# Antibody Fv variants against a Panacea domain protein

The target is the antitoxin SocA-like Panacea domain-containing protein of Fusobacterium nucleatum.

Target sequence: MIYNIFKRSVKNMEKILNVAEYIFKEYYRISGEYIDEMKLQKLLYFSQRESLAILNKPMFSENFEGWKYGPVSREVRTYFTPKDGITTNTEDIKSENKYIINNIILEYGSLAS

Starting Fv, numbered sequentially along its heavy (H:) and light (L:) chains: VH: EVQLQQSGAELVKPGASVKLSCTASGFPLTNFLIHWVKQRPEKGLEWIGRILVRKGSTKYDPKFQDKATITADTSSNTAYLQLSSLTSEDTAVYYCAGYTDDGGQYWGQGTTLTVSS VL: DIQMTQSPASLSASVGETVTITCRASGNVRGMLAWYQQKQGKSPQLLVYNANNLEDGVPSRFSGSGSGTQYSLKINSLQPEDFGSYYCQHYSETPYTFGGGTKLEIK

Co-folded model of the target and the binder:
Amino acid sequence: MIYNIFKRSVKNMEKILNVAEYIFKEYYRISGEYIDEMKLQKLLYFSQRESLAILNKPMFSENFEGWKYGPVSREVRTYFTPKDGITTNTEDIKSENKYIINNIILEYGSLAS
Amino acid sequence: EVQLQQSGAELVKPGASVKLSCTASGFPLTNFLIHWVKQRPEKGLEWIGRILVRKGSTKYDPKFQDKATITADTSSNTAYLQLSSLTSEDTAVYYCAGYTDDGGQYWGQGTTLTVSS
Amino acid sequence: DIQMTQSPASLSASVGETVTITCRASGNVRGMLAWYQQKQGKSPQLLVYNANNLEDGVPSRFSGSGSGTQYSLKINSLQPEDFGSYYCQHYSETPYTFGGGTKLEIK
């Protein structure tokens, strides 16, 4: 019972690379500017925090590590490139998660620079 | 309600200039791109250019570089498309499109421009 | 400049059928591609952005797919309200060019 419930919960979560790809493409689409990795990592962290706050559940299961300049996902760092971002052509993000991510991009994206 | 409201139809003579407007209500224009798009009945959709209003930065399709000037006025929450040296090829419907605070994309209703002798 | 080749230019289908519209880019657009629907006399409406993200409020019978230079819009179980014109647009770099369009007619 408990194992099956946990397994279903993890299966329904987003993958962090899918969320990262969504942020990269969406940031460019609405601003015309490419997001850098530091900002991408920040917005990923805030998206997870907001999901926990509003939906009482994590958006993705992957963890952040504490680094000199804030929390970092090693998986995202591995696949991110400055020019291409993360472009793995992943599945669509669930609507409730897109709402959270879009608000995080708008509020914390620092589109003014 | 969130909307982009465009100025009314224009009938102008060849050689003149025209300035079309696109006013946002329910959200500020400043944070995101505003795009301008041309549609002639036989040619489909053509991207003219865009402005990031906060920075005043513009990009144009090279085909429109010497034809179109995109500006914005944050105090009136309005973007503008100026078209110069009008010819019959400029007869079209012109759309603006933008983004709201929640990331949604919205289009104006279009402005019909007719260039006729 | 990246050019978008959209096919077919026109398409006739019956209610309930599944149809697919394709766009080929002359260079890699990295999934930075949108699909629009335009009904006669109306403004274009966004259906899909970033290749495979469905715009809020768009019926789930619409879906986008593709990567690199090849992209598709699929409409399952075609409804009478789906007739109109469809356009792809890339925005991987300026200019943000549109495909030539597909006119979808319901038999």
């Amino acid at each position: 019972m408990i194992y099956n419930i946990f397994k279903r919960s993890v299966k329904n979560m987003e993958k962090i690379l899918n969320v990262a790809e969504y942020i990269f493409k969406e940031y460019y689409r609405i601003s015309g500017e490419y997001i850098d990795e530091m900002k991408l990592q920040k917005l990923l962290y805030f998206s997870q925090r907001e999901s926990l706050a509003i939906l009482n559940k994590p958006m993705f299961s992957e963890n952040f590590e504490g680094w000199k300049y804030g929390p970092v996902s090693r998986e995202v760092r591995t696949y991110f490139t400055p020019k291409d971002g993360i472009t793995t052509n992943t599945e669509d993000i669930k609507s409730e998660n897109k709402y959270i991510i879009n608000n995080i991009i708008l509020e914390y994206g620092s589109l003014a620079s | 309600e969130v909307q982009l409201q465009q100025s009314g139809a224009e009938l102008v003579k060849p050689g003149a200039s025209v300035k079309l407007s696109c006013t946002a209500s329910g959200f500020p224009l400043t944070n995101f791109l505003i795009h301008w798009v041309k549609q002639r009945p036989e040619k489909g959709l053509e991207w003219i250019g865009r402005i990031l209003v906060r920075k005043g930065s513009t990009k144009y399709d090279p085909k429109f570089q010497d034809k179109a000037t995109i500006t914005a006025d944050t105090s009136s929450n309005t973007a503008y498309l100026q078209l110069s040296s009008l010819t019959s090829e400029d007869t079209a419907v012109y759309y603006c499109a933008g983004y709201t605070d929640d990331g949604g994309q919205y289009w104006g209703q279009g402005t019909t421009l007719t260039v006729s002798s | 400049d990246i050019q978008m080749t959209q096919s077919p230019a026109s398409l006739s289908a019956s209610v309930g059928e599944t149809v697919t519209i394709t766009c080929r880019a002359s260079g890699n657009v990295r999934g930075m591609l949108a699909w629009y629907q335009q009904k006669q006399g109306k403004s274009p409406q966004l259906l899909v952005y970033n290749a495979n993200n469905l715009e809020d409020g768009v019926p789930s019978r619409f879906s986008g797919s593709g990567s690199g230079t090849q992209y598709s819009l699929k409409i399952n179980s075609l409804q009478p309200e789906d007739f109109g014109s469809y356009y792809c647009q890339h925005y991987s770099e300026t200019p943000y060019t549109f495909g030539g369009g597909t006119k979808l007619e319901i038999k």

All structures and outcomes here are computed predictions, not measurements.

## L:G31L/Y49D/N53R

In the starting template, L:G31 grazes target K25, L:Y49 hydrogen-bonds to Y22 and packs against Y22 and R29, and L:N53 contacts Y22 and hydrogen-bonds to D92. Predicted affinity: a large decline from the template. No reliable pose emerges. Aspartate probably cannot replace the tyrosine's packing, though any of the changes could be responsible.

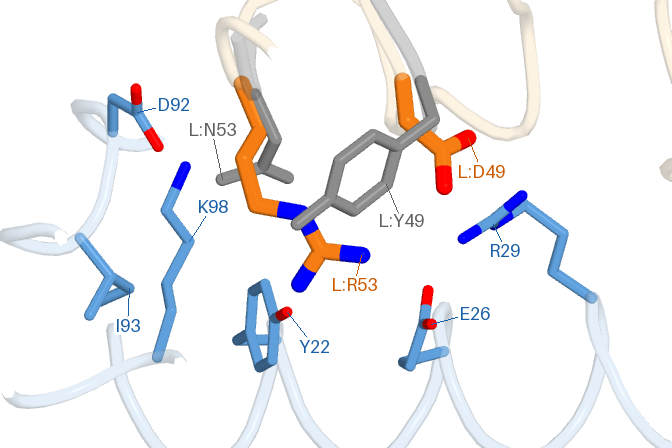
L:N53R and L:Y49D laid onto the template's pose near Y22, E26, R29 and D92, with old side chains gray, new ones orange and target residues blue. Here and below, any dashes link polar atoms that lie close in one sampled model; only those that persist from model to model count as bonds in the text.

## L:M32F

L:M32, in CDR-L1, lies against target F24 and Y28. Relative to the template, phenylalanine raises predicted affinity, and this variant becomes the template. L:F32 keeps those contacts and adds K25, while neighboring hydrogen bonds rearrange. A rigid ring likely suits this aromatic patch better than flexible methionine.

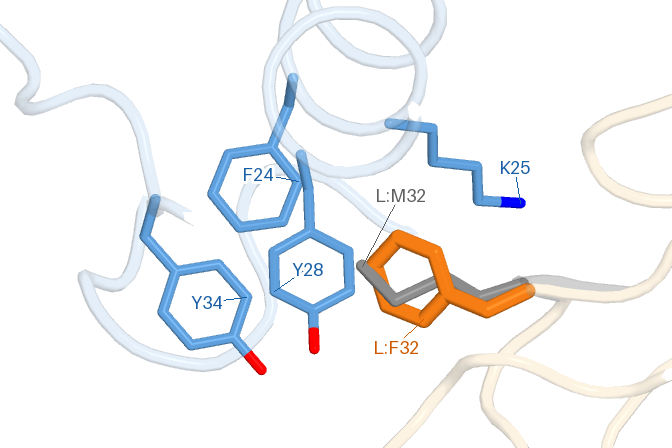
L:M32F with target F24, K25, Y28 and Y34.

## H:L33Y, L:Y49F/Y96I

H:L33 packs on target I30, S31 and G32, with a backbone hydrogen bond to I30. L:Y49 engages Y22 and R29, and L:Y96 brushes Y28. This variant is predicted to stick far worse than the template. H:Y33 trades its packing for a hydrogen bond to the S31 backbone, L:F49 lacks the hydroxyl that bonded Y22, and L:I96 makes no stable contact. H:F32 also leaves I30, L106 and L111. These losses may add up.

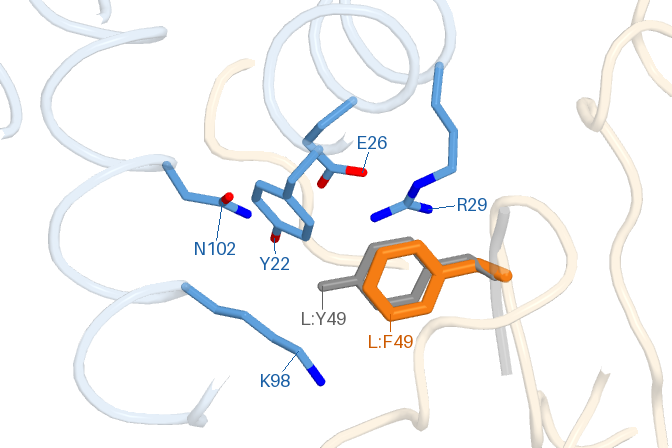
L:Y49F with target Y22, E26, R29, K98 and N102.

## H:L33F, L:Y49L/D56G

H:L33 rests on target I30 through G32 and L:Y49 on Y22 and R29, while L:D56 has no lasting contact. With these changes, the binder is expected to bind far less avidly. The complex cannot be placed with confidence, so contacts offer no explanation.

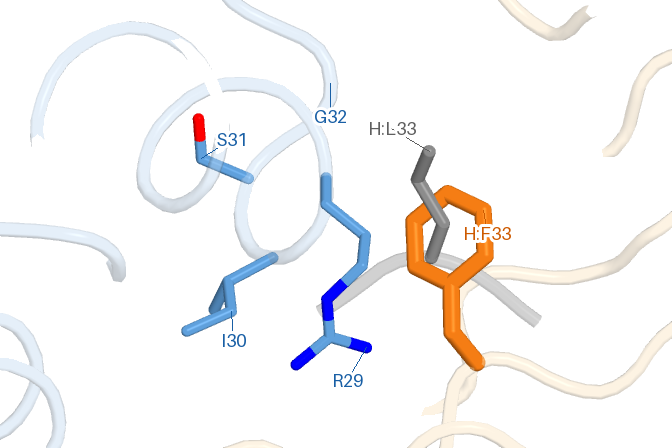
H:L33F with target R29, I30, S31 and G32.

## H:L52Y/Y99M, L:Y91F

H:L52 skims target S31 and E33, H:Y99 packs on I30, and L:Y91 on R29. Predicted affinity: a steep fall from the template. H:Y52 contacts S31, H:M99 shifts to R29, and L:F91 makes a backbone hydrogen bond to Y28. Both position H:99 and H:F32 lose I30, suggesting poorer burial of this hydrophobic residue.

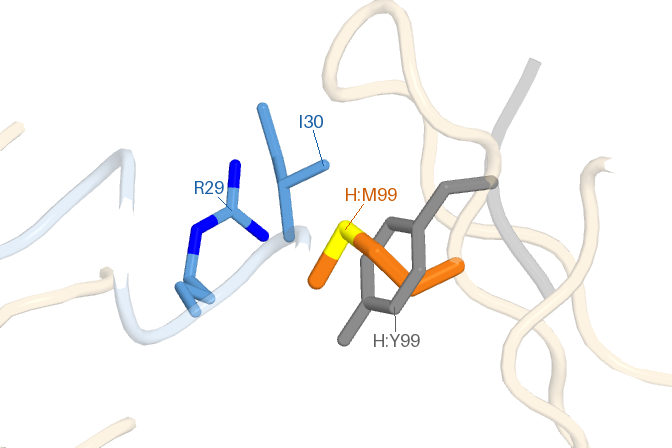
H:Y99M with target R29 and I30.

## H:L33N, L:N53M/E93F

H:L33 covers target I30 through G32, L:N53 contacts Y22 and hydrogen-bonds to D92, and L:E93 grazes Y28. Against the template, these changes sharply lower predicted affinity. H:N33 bonds to the I30 backbone but loses the packing, L:M53 touches Y22 and D92 without a hydrogen bond, and L:F93 stays peripheral. H:F32 again disengages. Polar and nonpolar side chains may each be misplaced here.

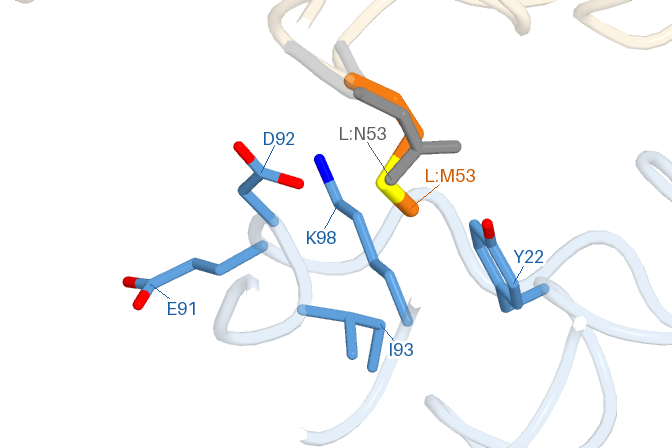
L:N53M with target Y22, E91, D92, I93 and K98.

## H:D101F

H:D101, in CDR-H3, only just reaches target L106. The variant is predicted to stick worse than the template. H:F101 packs on I30 and L106, but H:F32 loses both, along with L111. In this setting, the new ring seems to displace an existing one.

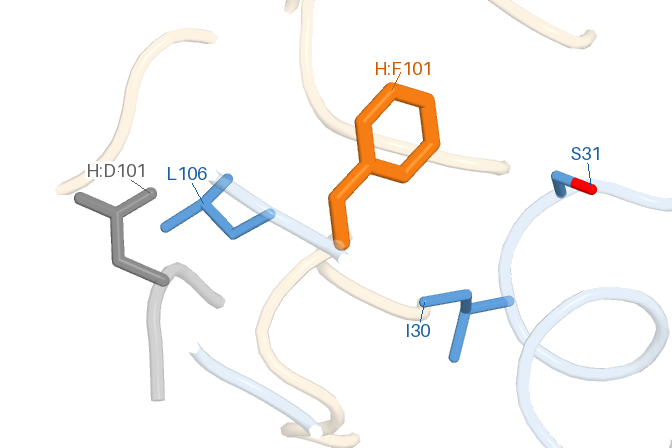
H:D101F with target I30, S31 and L106, the old binder laid onto the new pose.

## H:R54S/D102N/Q105D

These residues make only glancing contacts in the template: H:R54 with target L111, H:D102 with N102, N103 and L106, and H:Q105 with R29. The variant is expected to bind about as before, and the template stays. H:S54 grazes A112, H:N102 has no steady contact, and H:D105 forms a salt bridge with R29. That gain may be offset by H:F32 losing I30.

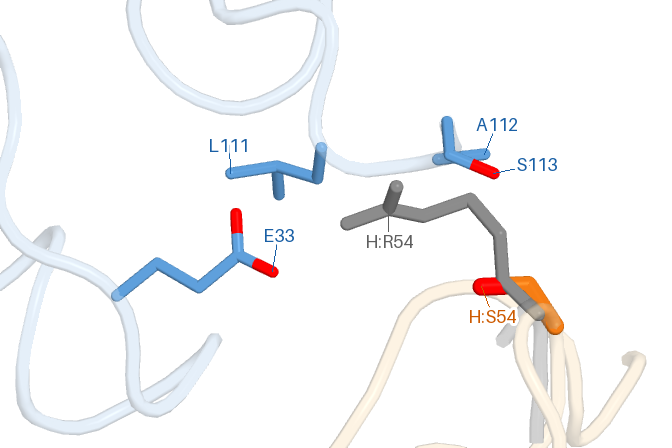
H:R54S with target E33, L111, A112 and S113.

## H:L52F

H:L52, in CDR-H2, lightly touches target S31 and E33. Predicted affinity: a large drop from the template. H:F52 merely grazes S31, and H:F32 loses I30, L106 and L111. Together with the earlier tyrosine variant, this suggests that a ring here is too bulky to leave the heavy chain well seated.

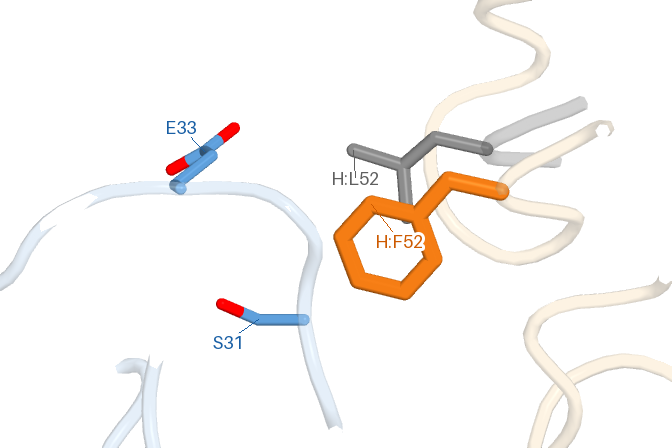
H:L52F with target S31 and E33.

## H:T30I/N31F/R54S

H:T30 has no stable contact, H:N31 packs on target L111 and A112, and H:R54 brushes L111. With the template as baseline, the changes greatly lower predicted affinity. H:I30 adds no contact, H:F31 retains only A112, H:S54 skims L111, and H:F32 loses its hydrophobic partners. Since H:R54S appeared in a neutral variant, the CDR-H1 changes are the likelier cause.

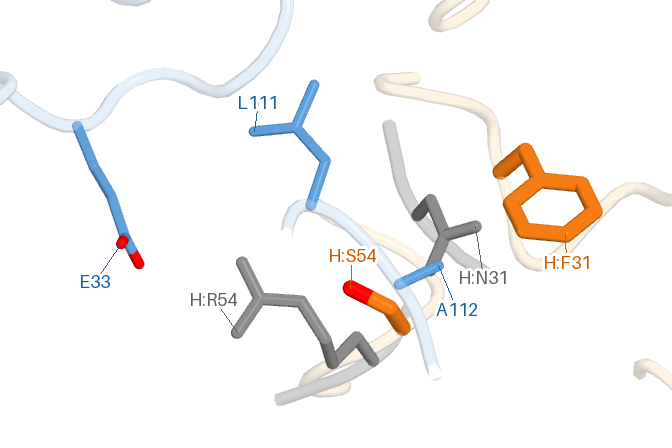
H:R54S and H:N31F with target E33, L111 and A112.

## H:R54Y/Y99T/D101F

H:R54 grazes target L111, H:Y99 packs on I30, and H:D101 grazes L106. This variant is predicted to stick better than the template and replaces it. H:Y54 hydrogen-bonds to the L111 backbone and packs on L111 and A112. H:T99 both contacts I30 and bonds to its backbone. H:F101 spans I30, S31, L111 and A112 as H:F32 withdraws, while H:R50 and H:L52 settle against the stretch from S31 to E33.

Because H:D101F alone was unfavorable, its effect appears to depend on the accompanying changes. The smaller threonine may make room for the ring, but no variant isolates this.

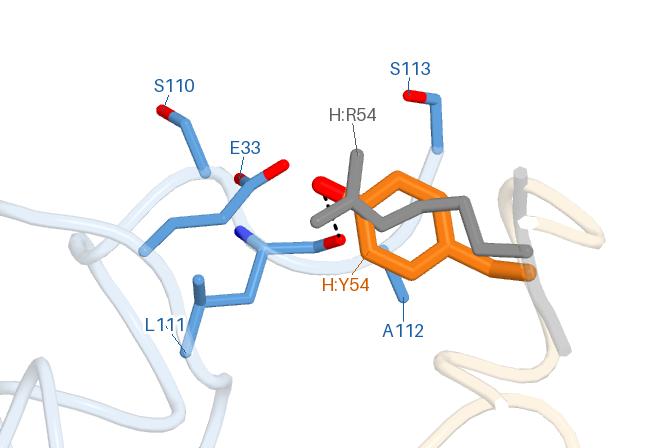
H:R54Y with target E33, S110, L111, A112 and S113.

## H:Y54S/D102N/Q105D

H:Y54 bonds to the target L111 backbone and packs on L111 and A112, H:D102 contacts L106, and H:Q105 brushes R29. With these changes, the binder is expected to bind more avidly, and it becomes the template. H:S54 preserves the hydrogen bond and the A112 contact, H:N102 stays on L106, and H:D105 only grazes R29. The contacts do not explain the gain, although neutral asparagine may be easier than aspartate to bury against leucine. The same residues were neutral on the earlier template, so context seems to matter.

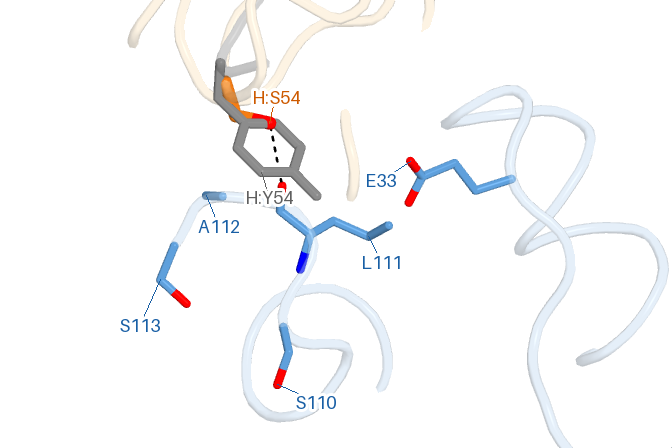
H:Y54S with target E33, S110, L111, A112 and S113.

## H:T99A, L:G31T/Y91H

H:T99 packs on target I30 and bonds to its backbone, L:G31 skims K25, and L:Y91 engages Y28 and R29. Predicted affinity: far below the template. H:A99 loses the bond and most of the packing, while H:R50 leaves G32 and H:F101 leaves S31. L:T31 gains a hydrogen bond to K25, and L:H91 keeps the tyrosine's contacts. Removing the threonine is therefore a plausible, unproven cause.

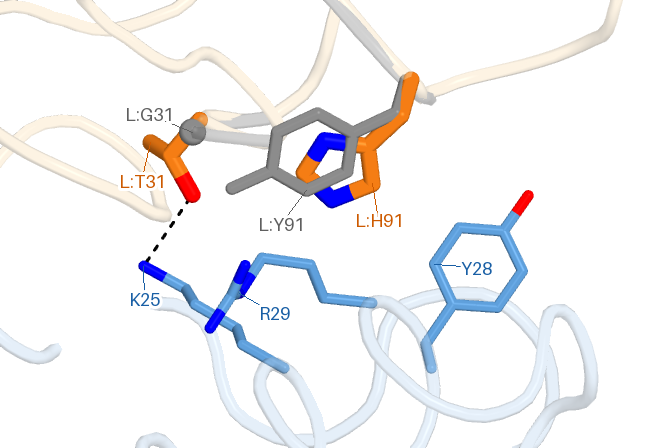
L:Y91H and L:G31T with target K25, Y28 and R29.

## H:K55T, L:Y49R/N53Y

H:K55 forms a salt bridge with target E33, L:Y49 engages Y22 and R29, and L:N53 packs on Y22, D92 and K98, hydrogen-bonding to D92. Compared with the template, these changes strongly reduce predicted affinity. H:T55 has no lasting contact, and L:Y53 loses K98 and the D92 bond. L:R49 still bonds to Y22 and pairs with E26, but sits near the like-charged R29. Lost polar contacts and repulsion probably outweigh the new salt bridge.

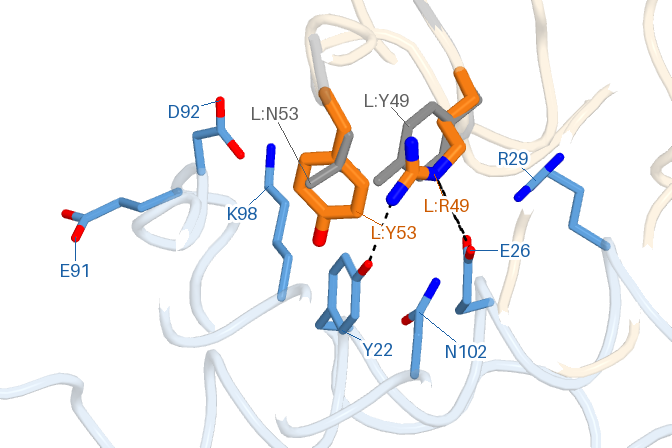
L:Y49R and L:N53Y with target Y22, E26, R29, D92 and K98.

## H:L33S, L:N53K/E93Y

H:L33 packs on target I30 and S31, L:N53 sits among Y22, D92 and K98, and L:E93 brushes Y28. This variant is predicted to stick far worse than the template. No dependable pose is obtained. Serine may leave a gap, and lysine may be repelled by K98, but neither idea can be checked.

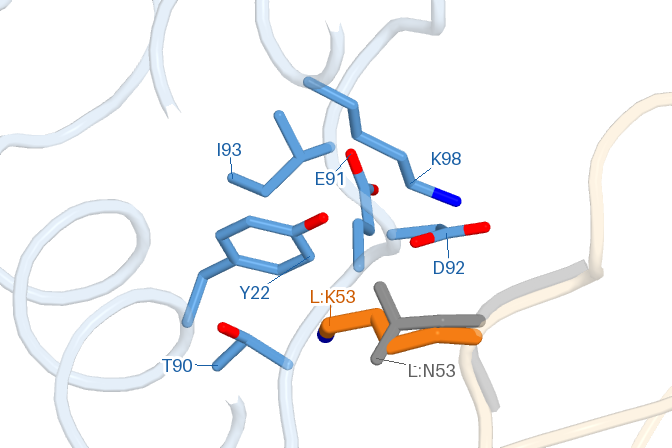
L:N53K with target Y22, T90, E91, D92, I93 and K98.

## Final design

The best design carries H:R54S/Y99T/D101F/D102N/Q105D and L:M32F. It has a confidently modelled interface and is predicted to bind far better than the starting Fv.

Final sequence: VH: EVQLQQSGAELVKPGASVKLSCTASGFPLTNFLIHWVKQRPEKGLEWIGRILVSKGSTKYDPKFQDKATITADTSSNTAYLQLSSLTSEDTAVYYCAGTTFNGGDYWGQGTTLTVSS VL: DIQMTQSPASLSASVGETVTITCRASGNVRGFLAWYQQKQGKSPQLLVYNANNLEDGVPSRFSGSGSGTQYSLKINSLQPEDFGSYYCQHYSETPYTFGGGTKLEIK

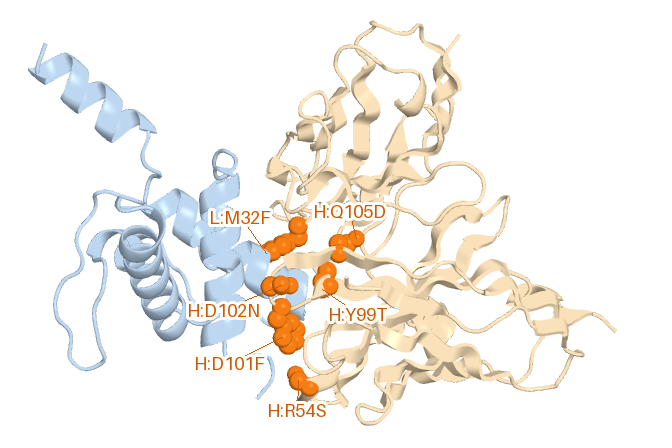
The final complex, with the target pale blue, the binder pale orange and side chains that differ from the start as orange spheres.

## What the predictions favor

The predictions favor an aromatic side chain at L:32 against target F24, K25 and Y28. Around I30, they favor a small hydrogen-bonding threonine at H:99 together with phenylalanine at H:101, which also reaches L111 and A112. Serine suffices at H:54 to bond the L111 backbone, and neutral H:N102 sits against L106.

The modelled interface also rests on H:L33 against I30 and S31, L:Y49 against Y22 and R29, and L:N53 bonded to D92. Every variant replacing one of these fares far worse, though always with other changes present. Salt bridges from H:K55 to E33 and L:R30 to D84 persist in the final design.

The predictions disfavor a ring at H:52, H:D101F without its accompanying changes, and combinations that strip packing from I30 or give up the hydrogen bonds to Y22 and D92.